# Side-chain replacements in a nanobody against a DNA ligase BRCT domain

A loop tyrosine, met by both CDR1 and CDR3 of the starting nanobody, marks the modelled site on the BRCT domain of DNA ligase from *Flavobacterium psychrophilum*. All structures and binding outcomes described here come from computation rather than experiment.

Target sequence: VVSNKLLGKIFVVSGVFEIYSRDELKKAIEDNGGKVGSSISAKTNYVIAGQNMGPAKLEKANQLKVSIISESDFSALLTS

Starting nanobody: QVQLQESGGGLVQAGGSLRLSCAASGFTFSRGTMGWYRQAPGKEREFVAAINSNGITLYADSVKGRFTISRDNAKNTVYLQMNSLKPEDTAVYYCAAMAIVRGYFHGYWGQGTQVTVSS

Predicted structure:
């Protein structure tokens, strides 16, 4: 862990991305104190959504009031 | 260690053009993802454009067709060519880098450069 920028935050990475690979996003999360979850739950703070994130996962995130962000939104969290 | 220095900001009339530069040091530039964000007074910082190590680009919808991001790995520099500028493009523009440094993924901001577009 190189920083605490994402400490206490749980992310789900869903879909296909333009700039980053899924593995790069996961590494960035973990290197900065965050956790990667396997499924969307009430404990999830953010879903990083790429292309092909289906309507069922979108609906689940909305029902659980989980923030949905893009890969560029995620980058902004890390560079603040 | 890592330094990002923006330049090229200034005052320009609507419809005009500016080119921003960001000189980078302290990491392997050719392997990093570079980007531009902007922040207008009283607003959240927003994404403008990014370019990864393979040259793949991504743009905010509000700037597509007007702005072009590019990189010169020999000069460790990323550019933002801004054409057809509008007053709503007025903001502080920040260079950003996302890179692995000493085995860990880091994010960095520059100091920002002011762009003001007059009507």
């Amino acid at each position: 862990v190189v920083s605490n920028k994402l400490l206490g935050k749980i992310f789900v990475v869903s879909g296909v991305f333009e700039i980053y690979s899924r593995d790069e996003l996961k590494k960035a999360i973990e290197d900065n104190g965050g956790k990667v979850g396997s499924s969307i739950s009430a404990k999830t703070n953010y879903v990083i959504a790429g292309q092909n994130m289906g309507p069922a996962k979108l609906e689940k995130a909305n029902q659980l009031k989980v923030s949905i962000i893009s890969e560029s939104d995620f980058s902004a969290l890390l560079t603040s | 260690q890592v330094q990002l220095q923006e330049s090229g900001g200034g005052l320009v009339q609507a419809g005009g053009s500016l080119r921003l530069s960001c000189a980078a040091s302290g990491f392997t530039f050719s392997r990093g993802t570079m980007g531009w964000y902007r922040q207008a007074p009283g607003k959240e910082r927003e994404f403008v454009a990014a370019i990864n190590s393979n040259g793949i680009t991504l743009y905010a919808d509000s700037v597509k067709g007007r702005f072009t991001i590019s990189r010169d790995n020999a000069k460790n520099t990323v550019y933002l060519q801004m054409n057809s500028l509008k007053p709503e493009d007025t903001a502080v523009y920040y260079c950003a880098a996302m890179a692995i440094v000493r085995g860990y993924f880091h994010g960095y901001w520059g100091q920002g450069t002011q762009v003001t577009v007059s009507s």

Residues are numbered sequentially along each chain, not by an antibody scheme. The tyrosine is target Y20, and binder T33, M98 and F105 lie against it. CDR2 covers the neighbouring target I19, CDR3 forms backbone hydrogen bonds to target K5, K27, D31 and N32, and framework residues Y37, F47 and W109 meet the target between S72 and S80.

Each mutant is made from and compared with the baseline, the best design so far, and its replacements are kept only if it ranks higher. Replacements are always in the binder.

## A50T

A50T, in CDR2, gives a poorer predicted binder than the starting design. Alanine only grazes target I19, whereas threonine rests against it. Elsewhere, binder L58 loses target E71, and binder W109 loses target A76 and S80. A branched, partly polar side chain may fit awkwardly here and shift the nanobody.

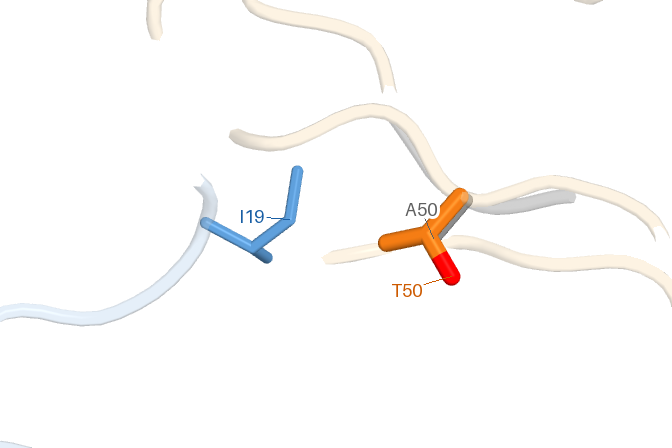
A50T beside target I19, with the old side chain in gray, the new one in orange and target residues in blue. Only one of the repeated predictions is pictured each time, with dashes for its possible hydrogen bonds; only those that persist from model to model count as bonds in the text.

## N52M and F105R

With N52M and F105R together, computed binding goes down sharply. In the baseline, binder N52 hydrogen-bonds to the backbone of target I19, and binder F105 lies against target Y20, A28 and D31. The mutant cannot be placed reliably on the target. Losing the amide or putting a charge in the ring's place could each be responsible.

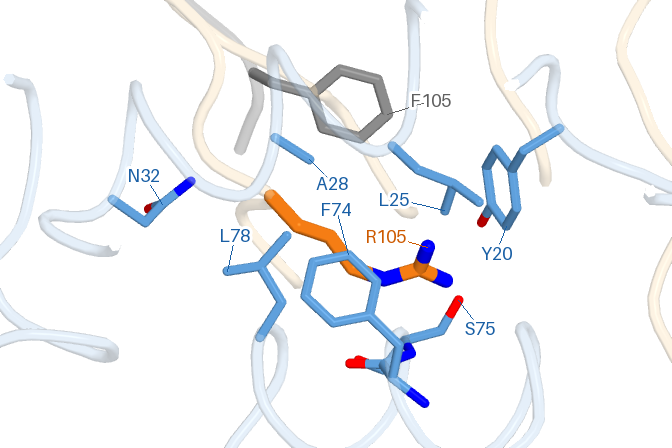
F105R laid onto the baseline pose, near target Y20, A28, N32 and L78.

## M98H and G107Y

The mutant carrying M98H and G107Y ranks far lower. Binder M98 normally sits among target Y20, S75 and L78, while the backbone of binder G107 bonds to target K5. No dependable arrangement emerges for the mutant. Rigid rings may be hard to fit in place of a flexible methionine and a glycine, but the two effects cannot be separated.

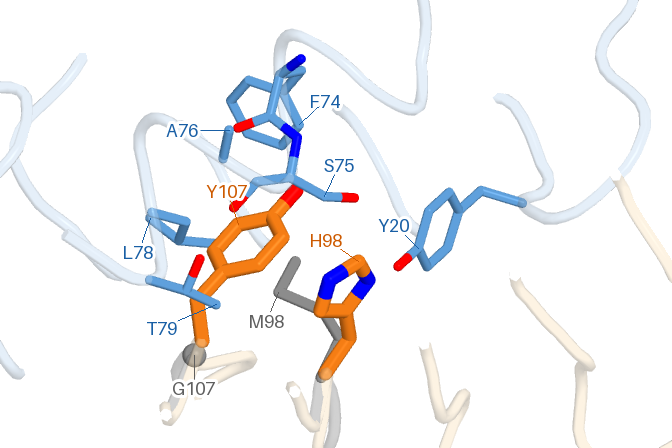
M98H and G107Y laid onto the baseline pose, near target Y20, S75, L78 and T79.

## G32A and Y104K

Combining G32A with Y104K leaves predicted binding about the same. Position 32, in CDR1, makes no lasting target contact as either residue. At 104, lysine gives up the tyrosine's contact with target V1, keeps V2 and D31, and forms a salt bridge with D31. Binder W109 loses target A76 and S80, which may offset any benefit of the charge pair.

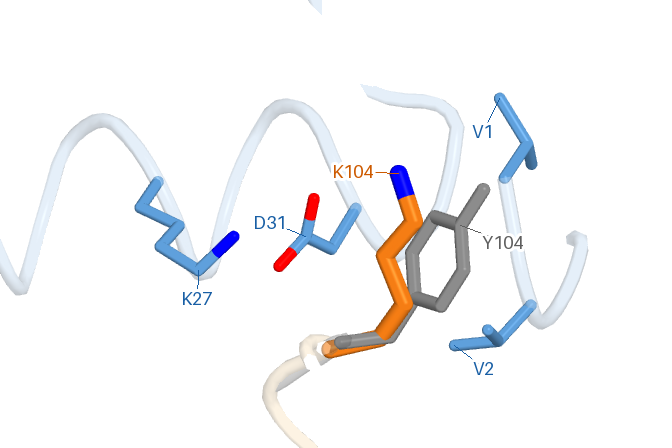
Y104K with target V1, V2, K27 and D31.

## F105M

F105M is predicted to strengthen binding, and this mutant becomes the baseline. Phenylalanine contacts target Y20, A28 and D31, whereas methionine lies along the target helix at E24, K27 and A28. The backbone bonds to target D31 and N32 persist. Binder H106 gains a hydrogen bond to target N32, although binder G107 and W109 lose target K5 and S80, respectively. A flexible nonpolar chain may follow the helix well, but these mixed changes point to no single cause.

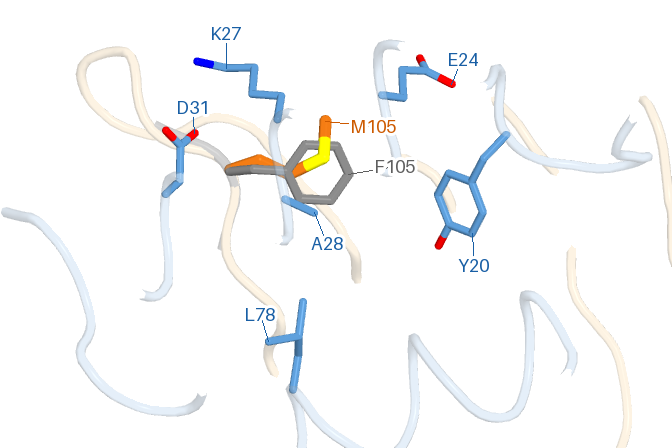
F105M among target Y20, E24, K27, A28, D31 and L78.

## A50L

A50L yields a better predicted binder and joins F105M in the baseline. Alanine reaches only target I19, while leucine spans I19 and S72 with no loss elsewhere. Leucine is longer than the threonine tried earlier, lacks its hydroxyl and branches farther from the backbone, so it plausibly fills a gap that threonine cannot.

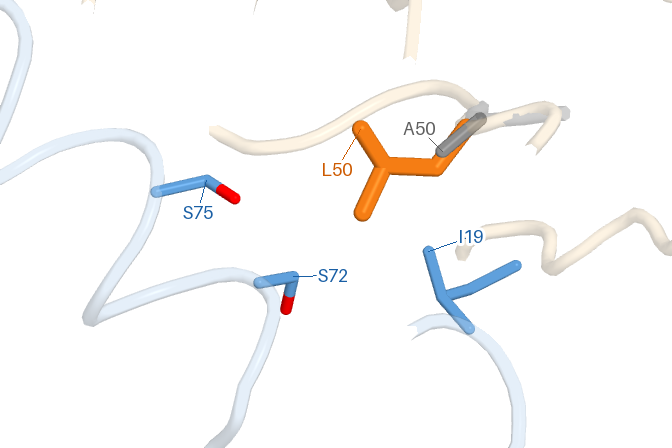
A50L with target I19, S72 and S75.

## M98D and H106Q

Predicted binding is much weaker with M98D and H106Q. In the baseline, binder M98 nestles against target Y20, F74 and L78, and binder H106 bonds to target N32. The mutant has no trustworthy modelled position. Burying a carboxylate among those nonpolar side chains is a likely cost, though the glutamine may also contribute.

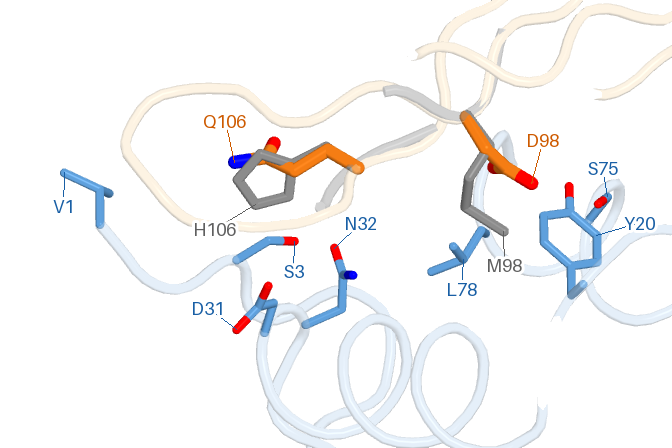
M98D and H106Q laid onto the baseline pose, near target Y20, D31, N32 and L78.

## L58E

L58E sends computed binding down steeply. The CDR2 leucine touches target I19 and E71. Glutamate keeps the I19 contact but brings its negative charge close to that of E71, so repulsion is the probable explanation.

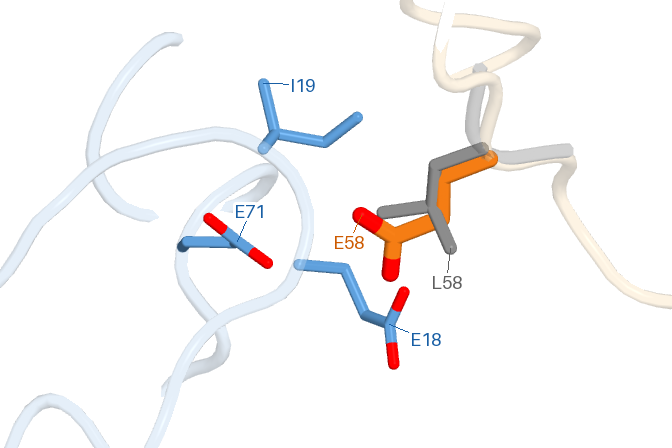
L58E beside target E18, I19 and E71.

## Y104H

The Y104H mutant ranks about level with the baseline. Tyrosine lies against target V1, V2 and D31. Histidine keeps V1 and D31 and adds a hydrogen bond to the V1 backbone, while binder M105 loses target K27. As with lysine here, a new polar interaction comes with no net gain.

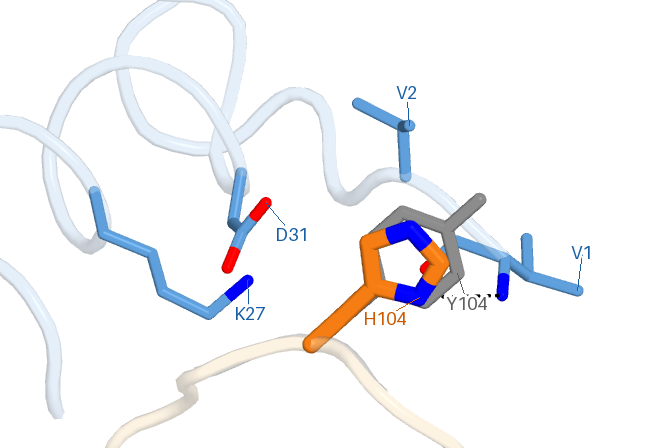
Y104H with target V1, V2, K27 and D31.

## N52L and Y108S

Together, N52L and Y108S are predicted to weaken binding greatly. The nanobody adopts a different pose, in which position 52 leaves target I19 and meets target D73. Binder Y108 only brushes target T79, and serine there has no steady partner. Leucine cannot reproduce the asparagine's hydrogen bond to the I19 backbone, which may help position CDR2, but neither replacement is tested alone.

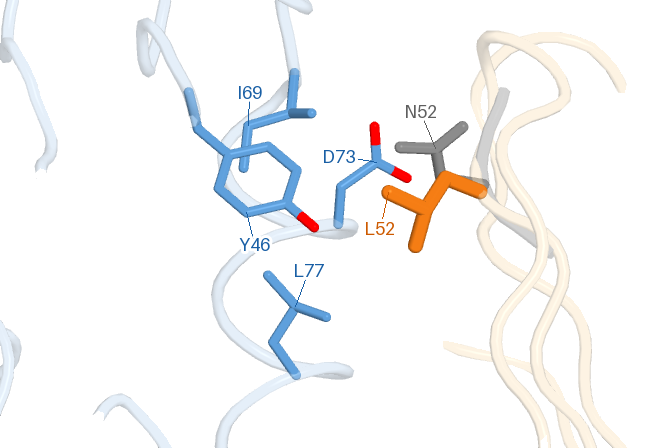
N52L with the old binder laid onto the new pose, near target Y46, I69, D73 and L77.

## G107L

G107L makes a far poorer predicted binder. Glycine sits just within reach of target K5, L78 and T79, while leucine presses against target S75 and L78. Binder M98 then loses L78, and binder Y37 and W109 both lose target A76. The added bulk appears to wedge neighbouring contacts apart.

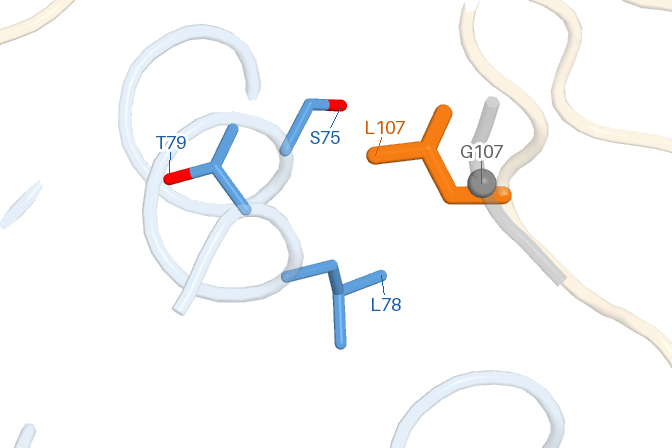
G107L beside target S75, L78 and T79.

## Y104F

Computed binding holds steady with Y104F. Phenylalanine preserves the contacts with target V1, V2 and D31, and binder H106 gains a hydrogen bond to the V1 backbone. The tyrosine hydroxyl therefore seems dispensable.

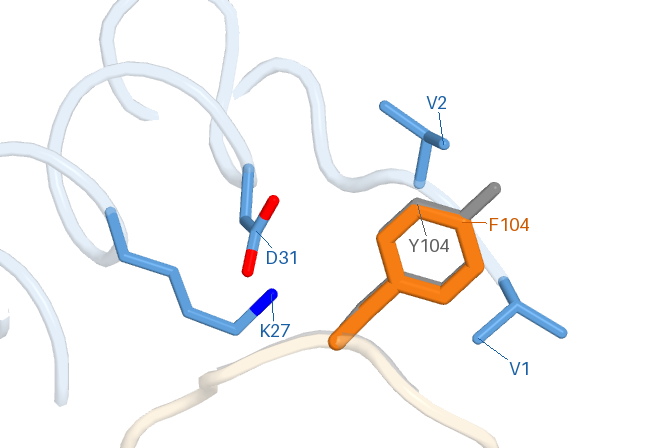
Y104F with target V1, V2, K27 and D31.

## I56K

I56K has little effect on predicted binding. Isoleucine and lysine alike only skim target E18 and I19, and the new charge forms no salt bridge with E18. A hydrogen bond from binder H106 to the target V1 backbone appears again, without evident benefit.

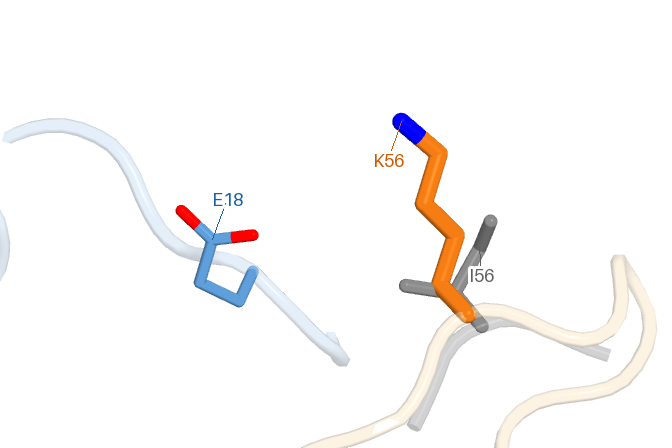
I56K near target E18.

## M105F and H106L

The mutant with M105F and H106L ranks higher, and both replacements enter the baseline alongside A50L. The restored phenylalanine keeps methionine's contacts with target E24, K27 and A28, retains the backbone bonds, and also reaches target Y20 and L78. Leucine at 106 gives up the hydrogen bond to target N32 and only lightly meets target S3, D31 and N32. Binder M98 gains target T79.

Because methionine outranks phenylalanine in the starting design, the preference at 105 may depend on its surroundings. Leucine at 106 or 50 might let the ring settle more fully, but neither new replacement can be credited alone.

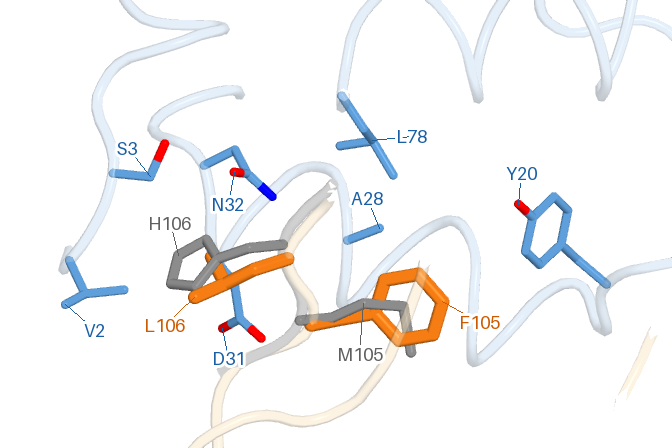
M105F and H106L among target S3, Y20, A28, D31, N32 and L78.

## L50V and F105H

With L50V and F105H, predicted binding is far weaker. Valine keeps target I19 but falls short of S72. Histidine keeps target K27, A28 and the backbone bonds but loses target Y20, E24 and L78. Binder L58 also loses target E71, and binder M98 trades target S75 and T79 for A28. Reduced nonpolar coverage at either replaced position could account for the drop.

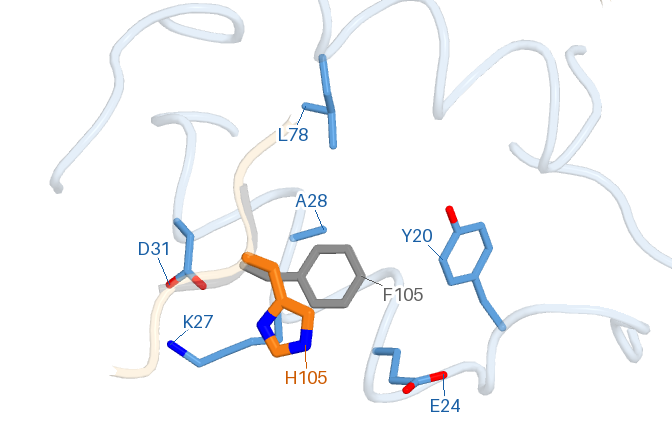
F105H among target Y20, E24, K27, A28, D31 and L78.

## I56T

I56T leaves the ranking essentially unchanged. Threonine, like isoleucine, makes only glancing contact with target E18 and I19, and binder W109 loses target S80 at no apparent cost. Together with I56K, this suggests a tolerant position at the rim.

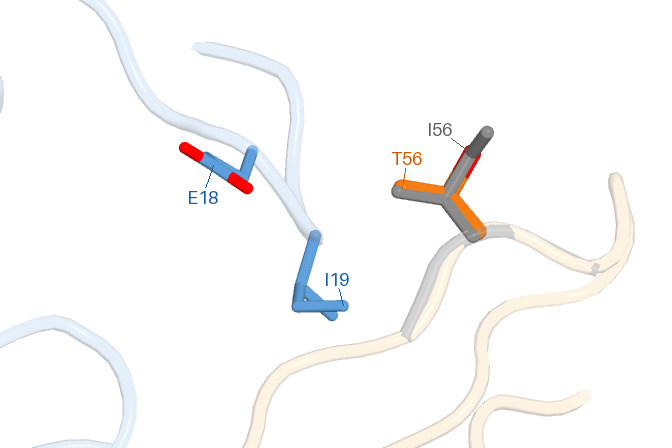
I56T near target E18 and I19.

## A96Q and F105K

Computed binding goes far down when A96Q accompanies F105K. In the baseline, binder A96 lies at the edge of target T79, and binder F105 bridges the target helix to Y20 and L78. The mutant's placement is too uncertain to interpret. A charge in the ring's place may be unfavorable, echoing the F105R mutant, but the larger glutamine could also interfere.

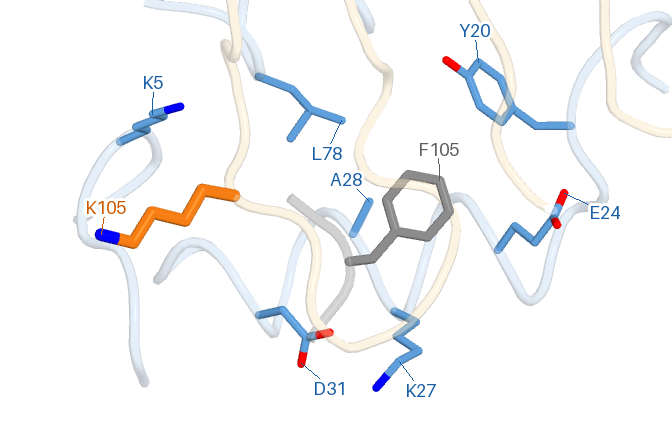
F105K laid onto the baseline pose, near target Y20, E24, K27, A28 and L78.

## F105A

F105A produces a poorer predicted binder. Alanine retains target K27 and A28 and the backbone bonds to D31 and N32, but cannot reach target Y20, E24 or L78. Binder I100 loses target K27, and binder M98 again exchanges target S75 and T79 for A28. This single replacement suggests that the large side chain contributes beyond what the backbone supplies.

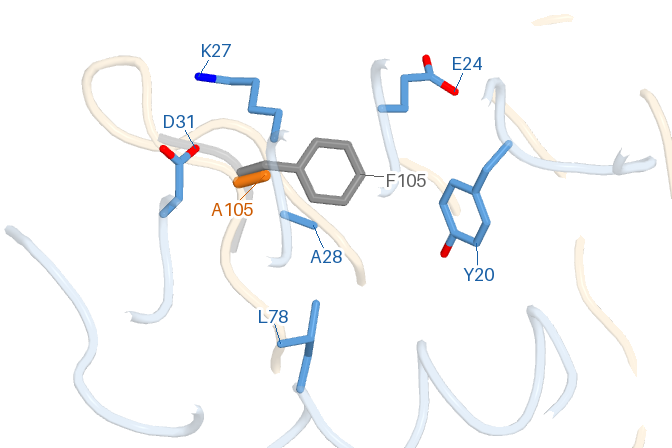
F105A among target Y20, E24, K27, A28, D31 and L78.

## Y108H

Predicted binding stays much the same with Y108H. Either ring makes only marginal contact with target T79, so the position probably contributes little directly. Binder W109 loses target S80, again without a clear penalty.

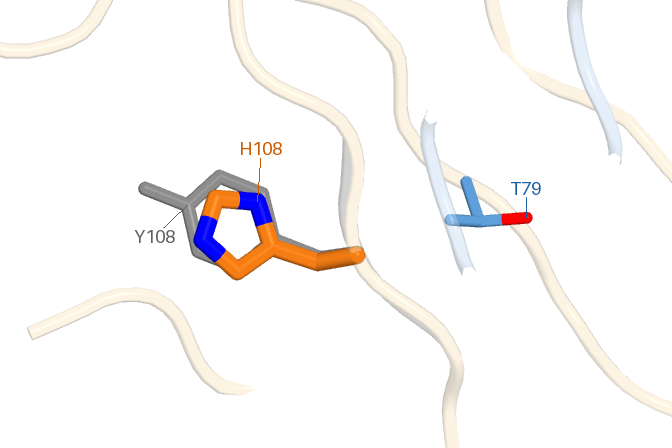
Y108H near target T79.

## The final design: A50L and H106L

The best design overall comes from the M105F and H106L mutant. With phenylalanine back at 105, it differs from the start only by A50L and H106L. It ranks far higher than the starting nanobody, and its interface is predicted with confidence.

Final sequence: QVQLQESGGGLVQAGGSLRLSCAASGFTFSRGTMGWYRQAPGKEREFVALINSNGITLYADSVKGRFTISRDNAKNTVYLQMNSLKPEDTAVYYCAAMAIVRGYFLGYWGQGTQVTVSS

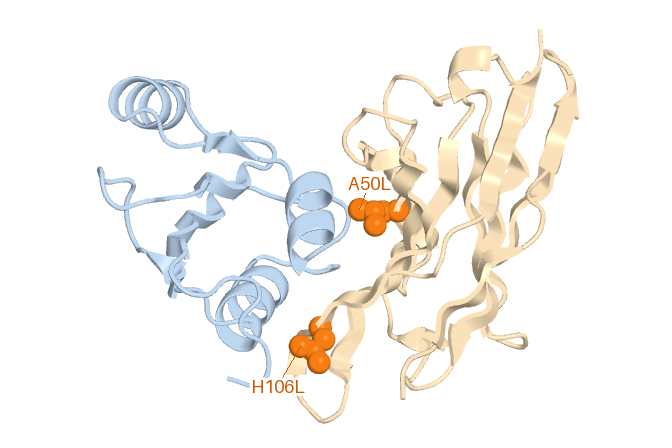
The final complex, with the target in pale blue, the binder in pale orange and the side chains of A50L and H106L as orange spheres.

## What the predictions favor

The predictions favor nonpolar side chains over the target surface around I19, Y20 and L78. In CDR3, that means methionine at 98 and a large hydrophobic residue at 105, with phenylalanine beside L106 the best combination tried. In CDR2, it means leucine at 50 to span target I19 and S72, and leucine retained at 58.

The best design also preserves hydrogen bonds from binder N52 to target I19, from the CDR3 backbone to target K5, K27, D31 and N32, and from framework Y37 and W109 to target S72 and T79, although those framework positions are never varied. Binder positions 56, 104 and 108 accept the replacements tried without gain.

The predictions argue against a negative charge at binder 58 beside target E71, bulk at 107, threonine at 50 and alanine at 105. Less directly, because the evidence comes from double mutants, they also discourage charged or polar side chains at 98 and 105 and nonpolar replacements for the asparagine at 52.